# Reading a nanobody interface one replacement at a time

The target is a helix-turn-helix transcriptional regulator from Fastidiosibacteraceae.

Target sequence: MSISKNKLSAAQAISEITGHLYFGDMVKSLRMCDNISQAEMARSIGISRQYLCNIESGERKADVELALKFAEYLKHPKEFFISRLLEDQLYTAGLDYTITLKAS

Starting nanobody, numbered sequentially along the chain shown: QVQLVESGGGVVQAGGSLRLSCAASGSISNFIEMAWYRQAPGNVRRLVAAIYSPGGYINYEDSVRGRFTISRDNAENTVSLQMNSLKPEDTAIYYCNVWPFDRSTGKPYHSWGQGTQVTVSS

This is the structural model for those sequences.
Amino acid sequence: MSISKNKLSAAQAISEITGHLYFGDMVKSLRMCDNISQAEMARSIGISRQYLCNIESGERKADVELALKFAEYLKHPKEFFISRLLEDQLYTAGLDYTITLKAS
Amino acid sequence: QVQLVESGGGVVQAGGSLRLSCAASGSISNFIEMAWYRQAPGNVRRLVAAIYSPGGYINYEDSVRGRFTISRDNAENTVSLQMNSLKPEDTAIYYCNVWPFDRSTGKPYHSWGQGTQVTVSS
């Protein structure tokens, strides 16, 4: 994994002033795009429905291992999911970076 | 507000090709995702291919990898899906999906096209 501070383009400069995509909101949005219930997803990845609900609402934070299970289940790139998880953690700590992961 | 204009669906024989196109309009310079989903008869809607803004990642459903190619034209805000070596199993309604980031709410939302029918006859 590597973390780098992005160089600003016009599009990225606009993104920096607009706001932050929280990890839980992303998970919920992608689940709903596939018409998958919380209960179905939670059962398939081996967590309680309430735990998934708390992740999606932001009341609980996912770790890397759980984020990998989310990415695999929802069939999105693991690098995208982990990048968003890390950006969310940095943002909560007051750091507004964009993270790009490279597979080795 | 994002408006989506889809084109390119139709009927084709197995082994044939189609190119789907979706033009996104409005104030939409910042997309987290531009994607194609499909819904086969009797099934739920599933991701087919996506391009993600941070990092430029591209993803394909396993069954279409190597046959379908997603591409994005940033100047035209257009996402396309080149579908080659089509199989009857590819028959579905294909939906354009874009995921802009809305600063006013700070929440993601997805915008969907009306869908375009792709029918692959054996």

Every structure and binding effect described here was computed, not measured; plausible as they may be, they are only predictions.

## Round 1: Y52I/Y57R/F101E/R103T

A note on Y52I/Y57R/F101E/R103T: predicted binding went down against the incumbent, which at this point was the starting nanobody, so that design stayed. In its CDR2 loop, Tyr52 hydrogen-bonded to the target's His76 and lay against Pro77 and Phe80, while Tyr57 touched Glu79 and Phe80. In CDR3, Phe101 packed against the target's Gly19, His20 and Leu21, and Arg103 met Thr18. With all four replaced, the model found no dependable placement. One likely contributor is Glu101, which would put a charge where a greasy ring had been, but the four changes can't be separated.

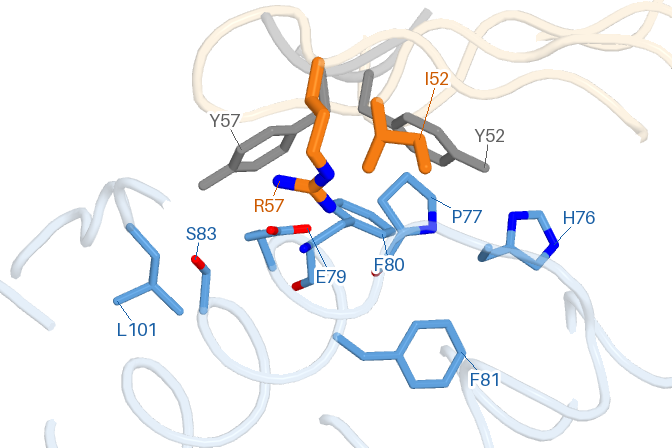
Y52I and Y57R near the target's His76, Pro77, Glu79 and Phe80, with the variant laid onto the earlier pose; the old side chains are gray, the new ones orange and the target's residues blue. These views use one predicted model apiece and draw its polar contacts as dashes; the description keeps to bonds found in a majority of the models.

## Round 2: E33Y/S104N/P108S

Introduced into the starting nanobody, E33Y/S104N/P108S gave a predicted affinity that was about the same, and the incumbent was kept. In CDR1, Glu33 had only grazed the target's Leu30 and His76; Tyr33 packed firmly against both. In CDR3, Pro108 had rested on Leu21 and Asp25, whereas Ser108 made only light contact with Leu21 and Ser29. Asn104 brushed Thr18. The gain at 33 may have been offset by the smaller serine's weaker hold, though that is only an inference.

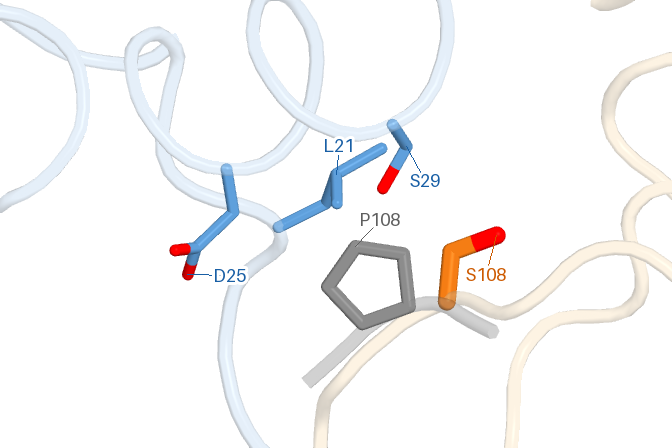
P108S beside the target's Leu21, Asp25 and Ser29.

## Round 3: N30F/N59E/F101L

Once N30F/N59E/F101L was made, the binder was predicted to grip the target more loosely than the incumbent, so the starting nanobody stayed. Asn30, in CDR1, had made only slight contact with the target's Ser15. Asn59, in CDR2, used its side chain to hydrogen-bond to the backbone of Lys75 and also touched Pro77. Phe101 filled its place against Gly19, His20 and Leu21. No trustworthy pose emerged for the variant. Leucine is smaller than phenylalanine and has no ring, which may have cost contact there, but the replacements came together.

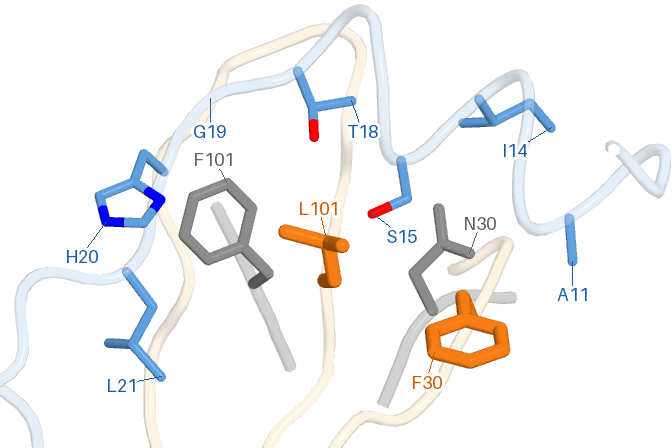
F101L and N30F near the target's Ser15, Gly19, His20 and Leu21, with the variant laid onto the earlier pose.

## Round 4: E33Y/S104N/T105V

A note on E33Y/S104N/T105V: predicted binding went up, and this design became the incumbent. Tyr33 again packed against the target's Leu30 and His76, where Glu33 had made only passing contact. Positions 104 and 105, both in CDR3, had no lasting contact with the target before or after. Nearby, Arg103 gained packing on Gly19. An aromatic ring plausibly suits Leu30 better than a charged glutamate does, yet the same E33Y sat in round 2 without a gain, so it can't take the credit alone.

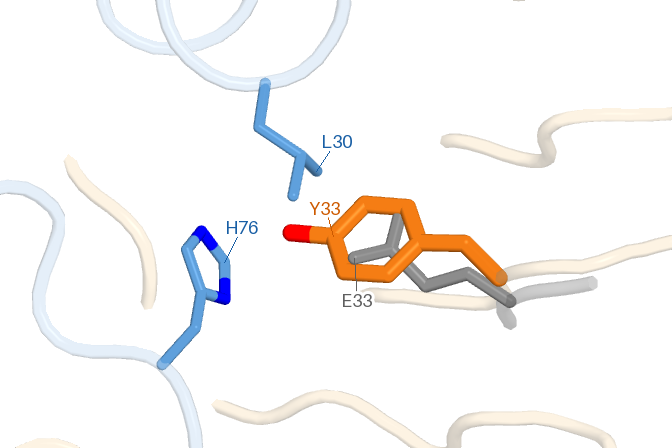
E33Y facing the target's Leu30 and His76.

## Round 5: H110F

Introduced into the new incumbent, H110F gave a predicted affinity that was essentially conserved, and the incumbent stayed. His110, in CDR3, had packed on the target's Ser29 and Cys33, with its side chain hydrogen-bonding to the backbone of Ser29. Phe110 kept the packing but lost that bond. The ring's greasier surface may have roughly paid for the missing polar contact.

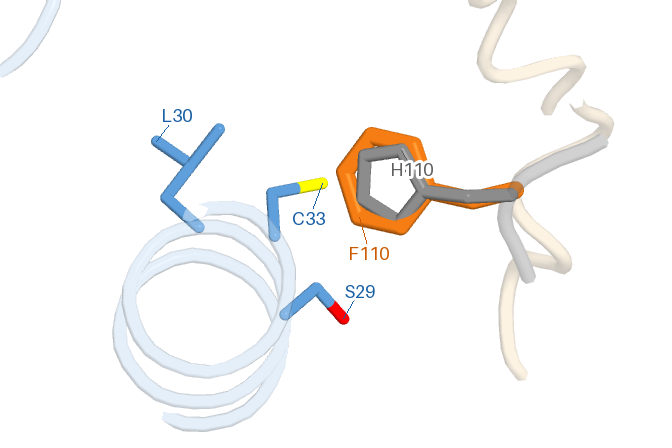
H110F against the target's Ser29, Leu30 and Cys33.

## Round 6: Y57L/Y109V

Once Y57L/Y109V was made, the binder was predicted to grip the target more tightly than the incumbent, and it took over that role. Tyr57 had packed on the target's Glu79 and Phe80 and hydrogen-bonded to the backbone of Leu101. Leu57 gave all that up and packed on Pro77 instead. Residue 109, in CDR3, had no steady contact either way. Elsewhere, the backbone of Ser53 gained a hydrogen bond to Arg84, while Pro54 lost its packing on that residue. A compact, nonpolar leucine is a sensible neighbor for proline, but the contact list alone doesn't explain the gain, nor does it separate the two replacements.

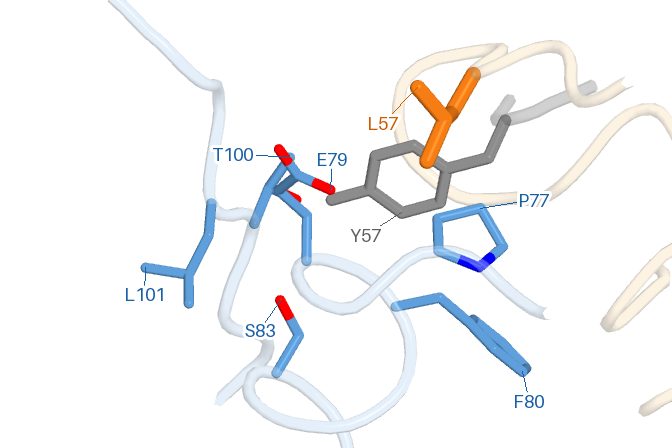
Y57L near the target's Pro77, Glu79, Phe80 and Leu101.

## Round 7: I32L/P100Q/D102Y/P108S

A note on I32L/P100Q/D102Y/P108S: predicted binding went up, and this design was carried forward. Ile32, in CDR1, had touched the target's Leu21 and Phe80; Leu32 kept only Leu21. Ser108 held Leu21 more lightly than Pro108 had, adding slight contact with Ser29. Residues 100 and 102 had no lasting contact before or after.

Other changes cut both ways. Trp99 gained a hydrogen bond to Ser29 and packing on Phe80, and Tyr33 gained packing on His76. Lost were a hydrogen bond from Arg45's side chain to the backbone of Cys33, the Ser53 bond to Arg84, and the salt bridge between Lys107 and Asp25. Trp99's broader contact may have outweighed those losses, but no single replacement can be credited.

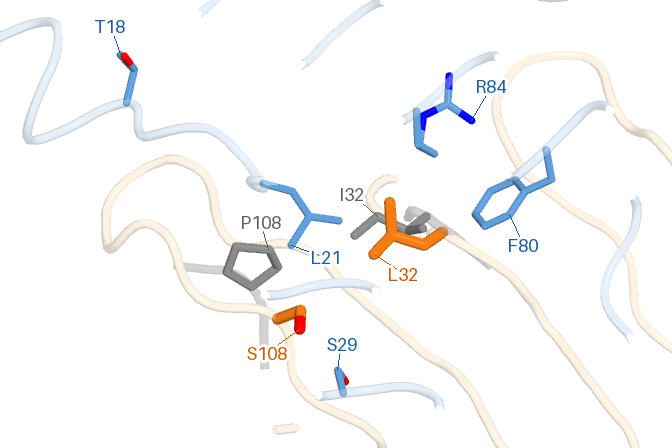
I32L and P108S around the target's Leu21, Ser29 and Phe80.

## Round 8: Y52T

Introduced into the incumbent, Y52T gave a predicted affinity that was badly compromised, so it was dropped. Tyr52 had hydrogen-bonded to the target's His76 and packed on Pro77 and Phe80. With threonine there, the modelled complex lost its definition. This was a lone replacement, so the effect belongs to position 52. Threonine is much smaller and has no ring, so it probably could not cover Pro77 and Phe80.

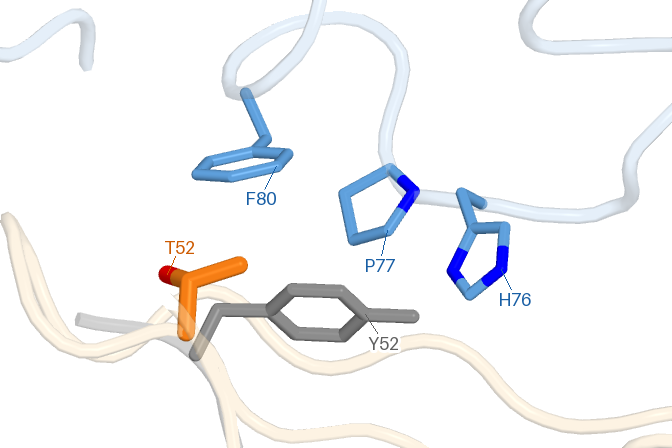
Y52T beside the target's His76, Pro77 and Phe80.

## Round 9: Y52I/L57W/N59I/W99F

Once Y52I/L57W/N59I/W99F was made, the binder was predicted to grip the target far more loosely than the incumbent, which stayed. Three replacements were in CDR2: Tyr52 on His76, Pro77 and Phe80; Leu57 on Pro77; and Asn59, bonded to the backbone of Lys75. The fourth changed Trp99 in CDR3, which packed on Leu21, Met26, Ser29, Leu30 and Phe80 and hydrogen-bonded to Ser29. The variant had no reliable pose. Isoleucine can't make the side-chain hydrogen bonds of Tyr52 or Asn59, a plausible part of the loss.

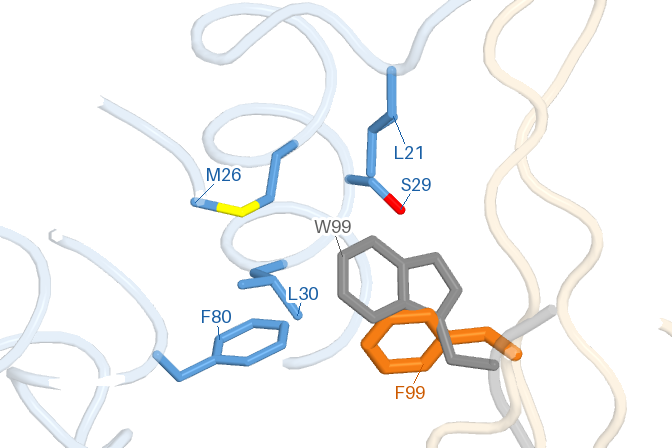
W99F among the target's Leu21, Met26, Ser29, Leu30 and Phe80, with the variant laid onto the earlier pose.

## Round 10: Y52R/L57Y/F101N/H110V

A note on Y52R/L57Y/F101N/H110V: predicted binding went down by a large margin, and the incumbent was unchanged. Leu57 had packed on the target's Pro77, Phe101 on Gly19, His20 and Leu21, and His110 on Cys33, with a hydrogen bond to Ser29. Tyr52 held its usual place by His76. No convincing arrangement survived. Polar asparagine is a poor stand-in for Phe101's greasy ring, though the blame remains shared.

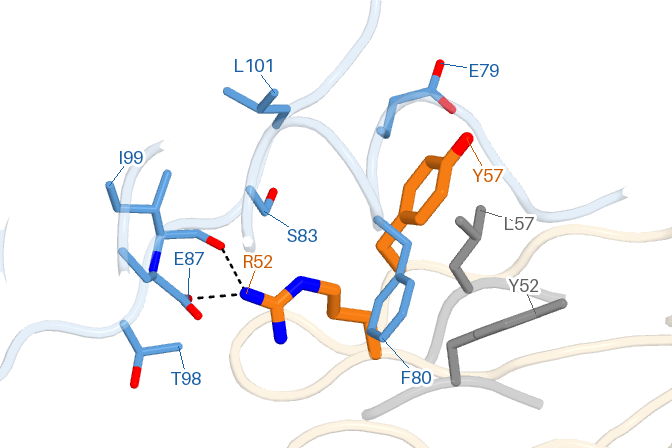
Y52R and L57Y near the target's Glu79, Phe80, Ser83 and Leu101.

## Round 11: S53F/F101L/G106L/H110T

Introduced into the incumbent, S53F/F101L/G106L/H110T gave a predicted affinity that was severely compromised, and the incumbent stayed. Ser53, in CDR2, lightly touched the target's Phe80 and Arg84; Gly106, in CDR3, lightly touched Gly19. Phe101 and His110 made the fuller contacts described above. The variant's pose was too uncertain to read. Large side chains at 53 and 106 may have crowded places where small ones fitted.

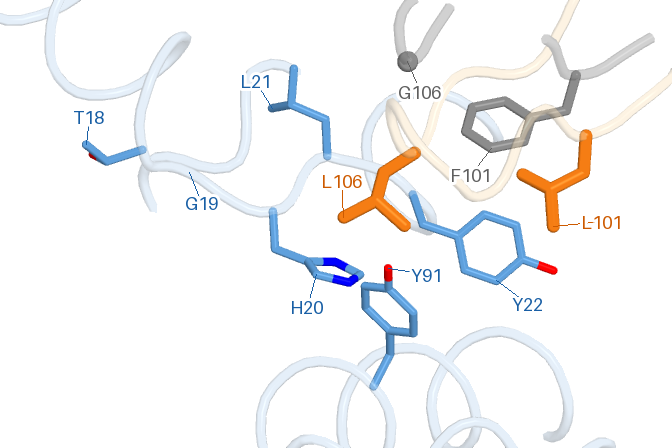
F101L and G106L near the target's Thr18, Gly19, His20 and Leu21.

## Round 12: Y52L/R103Y

Once Y52L/R103Y was made, the binder was predicted to grip the target far more loosely than the incumbent, so it was set aside. Leucine removed Tyr52's ring and its hydrogen bond to His76, the likelier source of harm. Arg103, in CDR3, was bonded to the target's Gly19 backbone to backbone, a contact that doesn't directly involve its side chain. The model offered no firm pose to show what became of it.

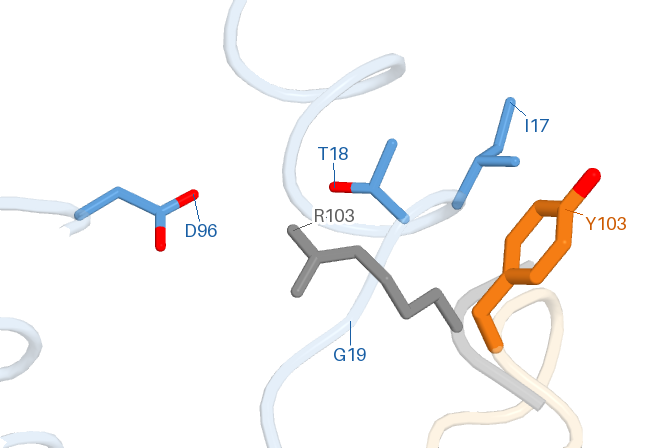
R103Y near the target's Thr18, Gly19 and Asp96, with the variant laid onto the earlier pose.

## Round 13: Y52N/G55D/R103K/H110R

A note on Y52N/G55D/R103K/H110R: predicted binding went down sharply, leaving the incumbent in place. Gly55, in CDR2, only skimmed the target's Thr100. Tyr52, Arg103 and His110 held their earlier contacts with His76, Gly19 and Cys33. None could be traced with confidence afterward. Asparagine is polar like tyrosine but lacks its ring, which fits the loss without proving its cause.

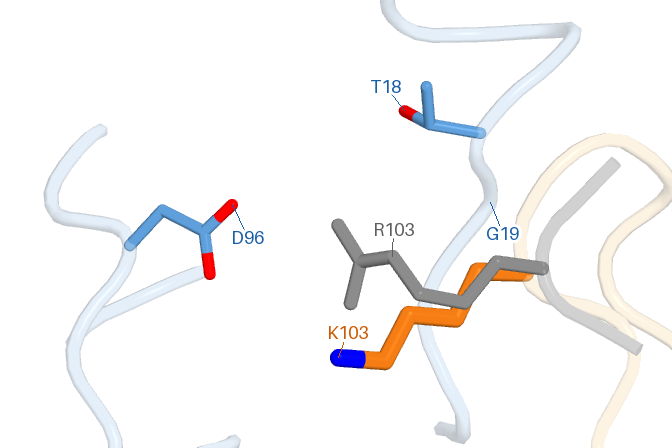
R103K near the target's Thr18, Gly19 and Asp96, with the variant laid onto the earlier pose.

## Round 14: H110F

Introduced into the incumbent of round 7, H110F gave a predicted affinity that was improved, and the design was carried forward. His110 had hydrogen-bonded to the target's Ser29 and packed on Cys33. Phe110 packed on Ser29, Leu30 and Cys33. Tyr33 lost its packing on Leu30, and Trp99 its bond to Ser29. The nonpolar ring probably suits Leu30 and Cys33. In round 5 the same replacement had made little difference, so its value seems to depend on its surroundings.

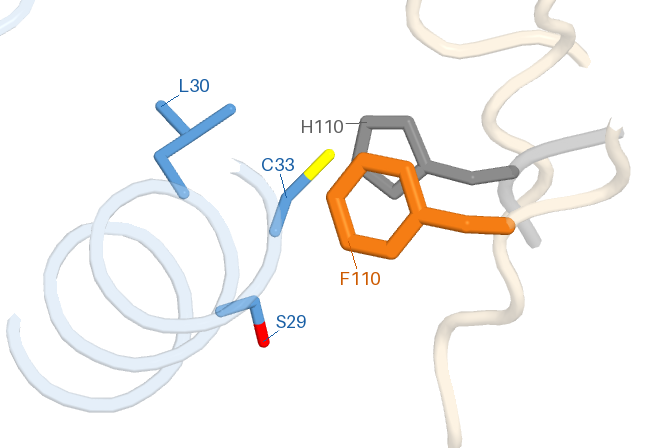
H110F against the target's Ser29, Leu30 and Cys33.

## Round 15: Y52F/F101V

Once Y52F/F101V was made, the binder was predicted to grip the target far more loosely than the incumbent, which stayed. Phe52 keeps a ring but can't make tyrosine's hydrogen bond to His76. Val101 is smaller than the phenylalanine that packed on Gly19, His20 and Leu21. Either loss could matter; with no clear pose, they can't be weighed separately.

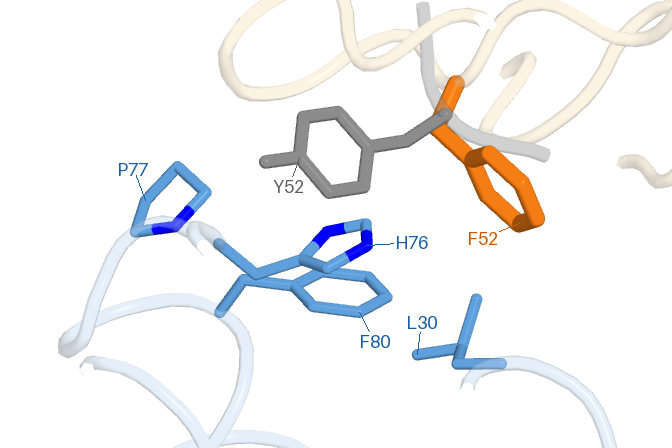
Y52F near the target's Leu30, His76, Pro77 and Phe80.

## Round 16: L32T/Y52H/P54E/R103G

A note on L32T/Y52H/P54E/R103G: predicted binding went down heavily, and the incumbent was retained. Leu32 had packed on the target's Leu21, and Pro54, in CDR2, on Arg84 and Thr98. Tyr52 and Arg103 kept their contacts with His76 and Gly19 until replaced. The variant could not be placed with confidence. Threonine's polar group is probably less at home against Leu21, but this is one change among four.

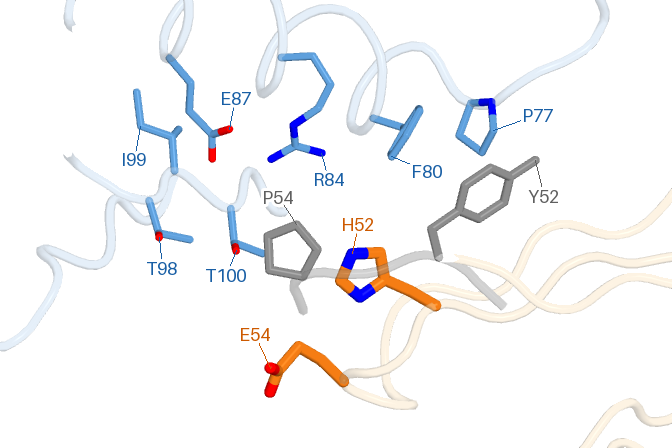
Y52H and P54E near the target's Pro77, Phe80, Arg84 and Thr98, with the variant laid onto the earlier pose.

## Round 17: L57R/F101W

Introduced into the incumbent, L57R/F101W gave a predicted affinity that was greatly compromised, and the incumbent stayed. Yet the contacts looked richer. Arg57 still packed on the target's Pro77 and added a salt bridge with Glu79. Trp101 held Gly19, His20 and Leu21, reached Ser15 and hydrogen-bonded to the backbone of Gly19. The contacts don't explain the drop, a reminder that more of them need not mean a better predicted binder.

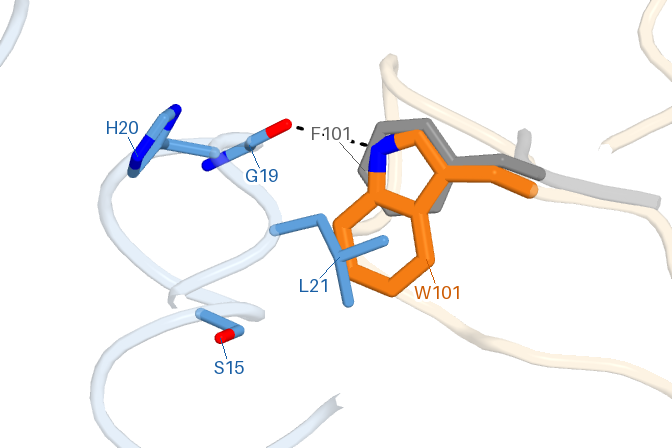
F101W beside the target's Ser15, Gly19, His20 and Leu21, with the old binder laid onto the new pose.

## Round 18: S53L/R103L

Once S53L/R103L was made, the binder was predicted to grip the target far more loosely than the incumbent, which kept its place. Leu53 lightly touched the target's Phe80 but no longer Arg84. Leu103 only grazed Thr18 and Gly19, without the backbone bond to Gly19. Tyr33 also lost its packing on His76. The missing bond may have contributed, though the two replacements can't be told apart.

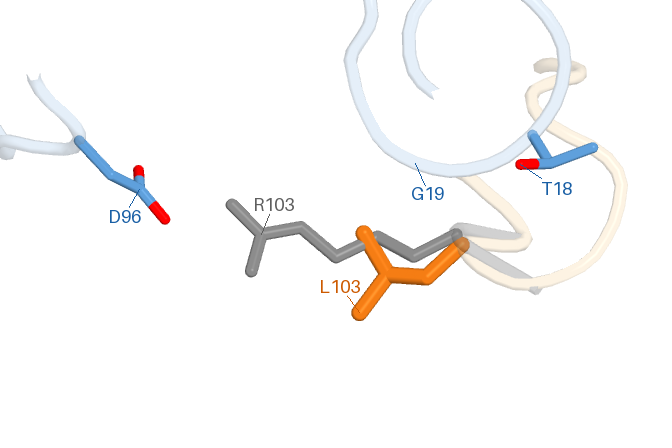
R103L near the target's Thr18, Gly19 and Asp96.

## The best design

The best design overall was the incumbent set in round 14, predicted to bind far more strongly than the starting nanobody.

Final nanobody sequence: QVQLVESGGGVVQAGGSLRLSCAASGSISNFLYMAWYRQAPGNVRRLVAAIYSPGGLINYEDSVRGRFTISRDNAENTVSLQMNSLKPEDTAIYYCNVWQFYRNVGKSVFSWGQGTQVTVSS

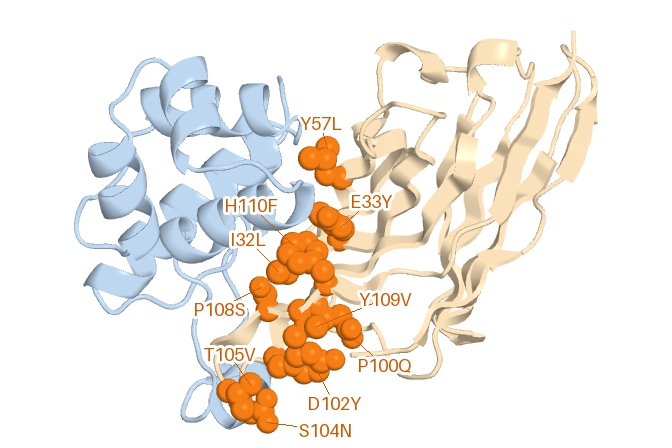
The whole final complex, with the target pale blue, the binder pale orange and the side chains that differ from the start shown as orange spheres.

## What this target wants from a binder

The predictions favor a tyrosine at binder position 52, bonded to the target's His76 and packed on Pro77 and Phe80. Threonine alone was enough to undo it, and every other replacement there lost too, though always in company.

They also favor aromatic side chains in CDR3. Phe101 sits on Gly19, His20 and Leu21, and neither smaller, polar or charged residues nor the larger tryptophan did better, again always alongside other changes. Trp99 covers Leu21, Met26, Leu30 and Phe80; its one replacement came in a losing group. Phe110 has the cleanest support, tested alone against Ser29, Leu30 and Cys33: neutral at first, helpful later.

Around these, a compact nonpolar residue at 57 suits Pro77, while arginine, tryptophan and tyrosine there came with losses. Leu32 against Leu21 and Tyr33 against His76 belong to the winning combinations, but neither was tested alone. Asn59 and Arg103 look best left as they are, though the evidence comes from mixed rounds.

What to avoid is trimming Tyr52, putting charge or polarity in place of Phe101, adding bulk at Ser53, and trusting a longer list of contacts on its own.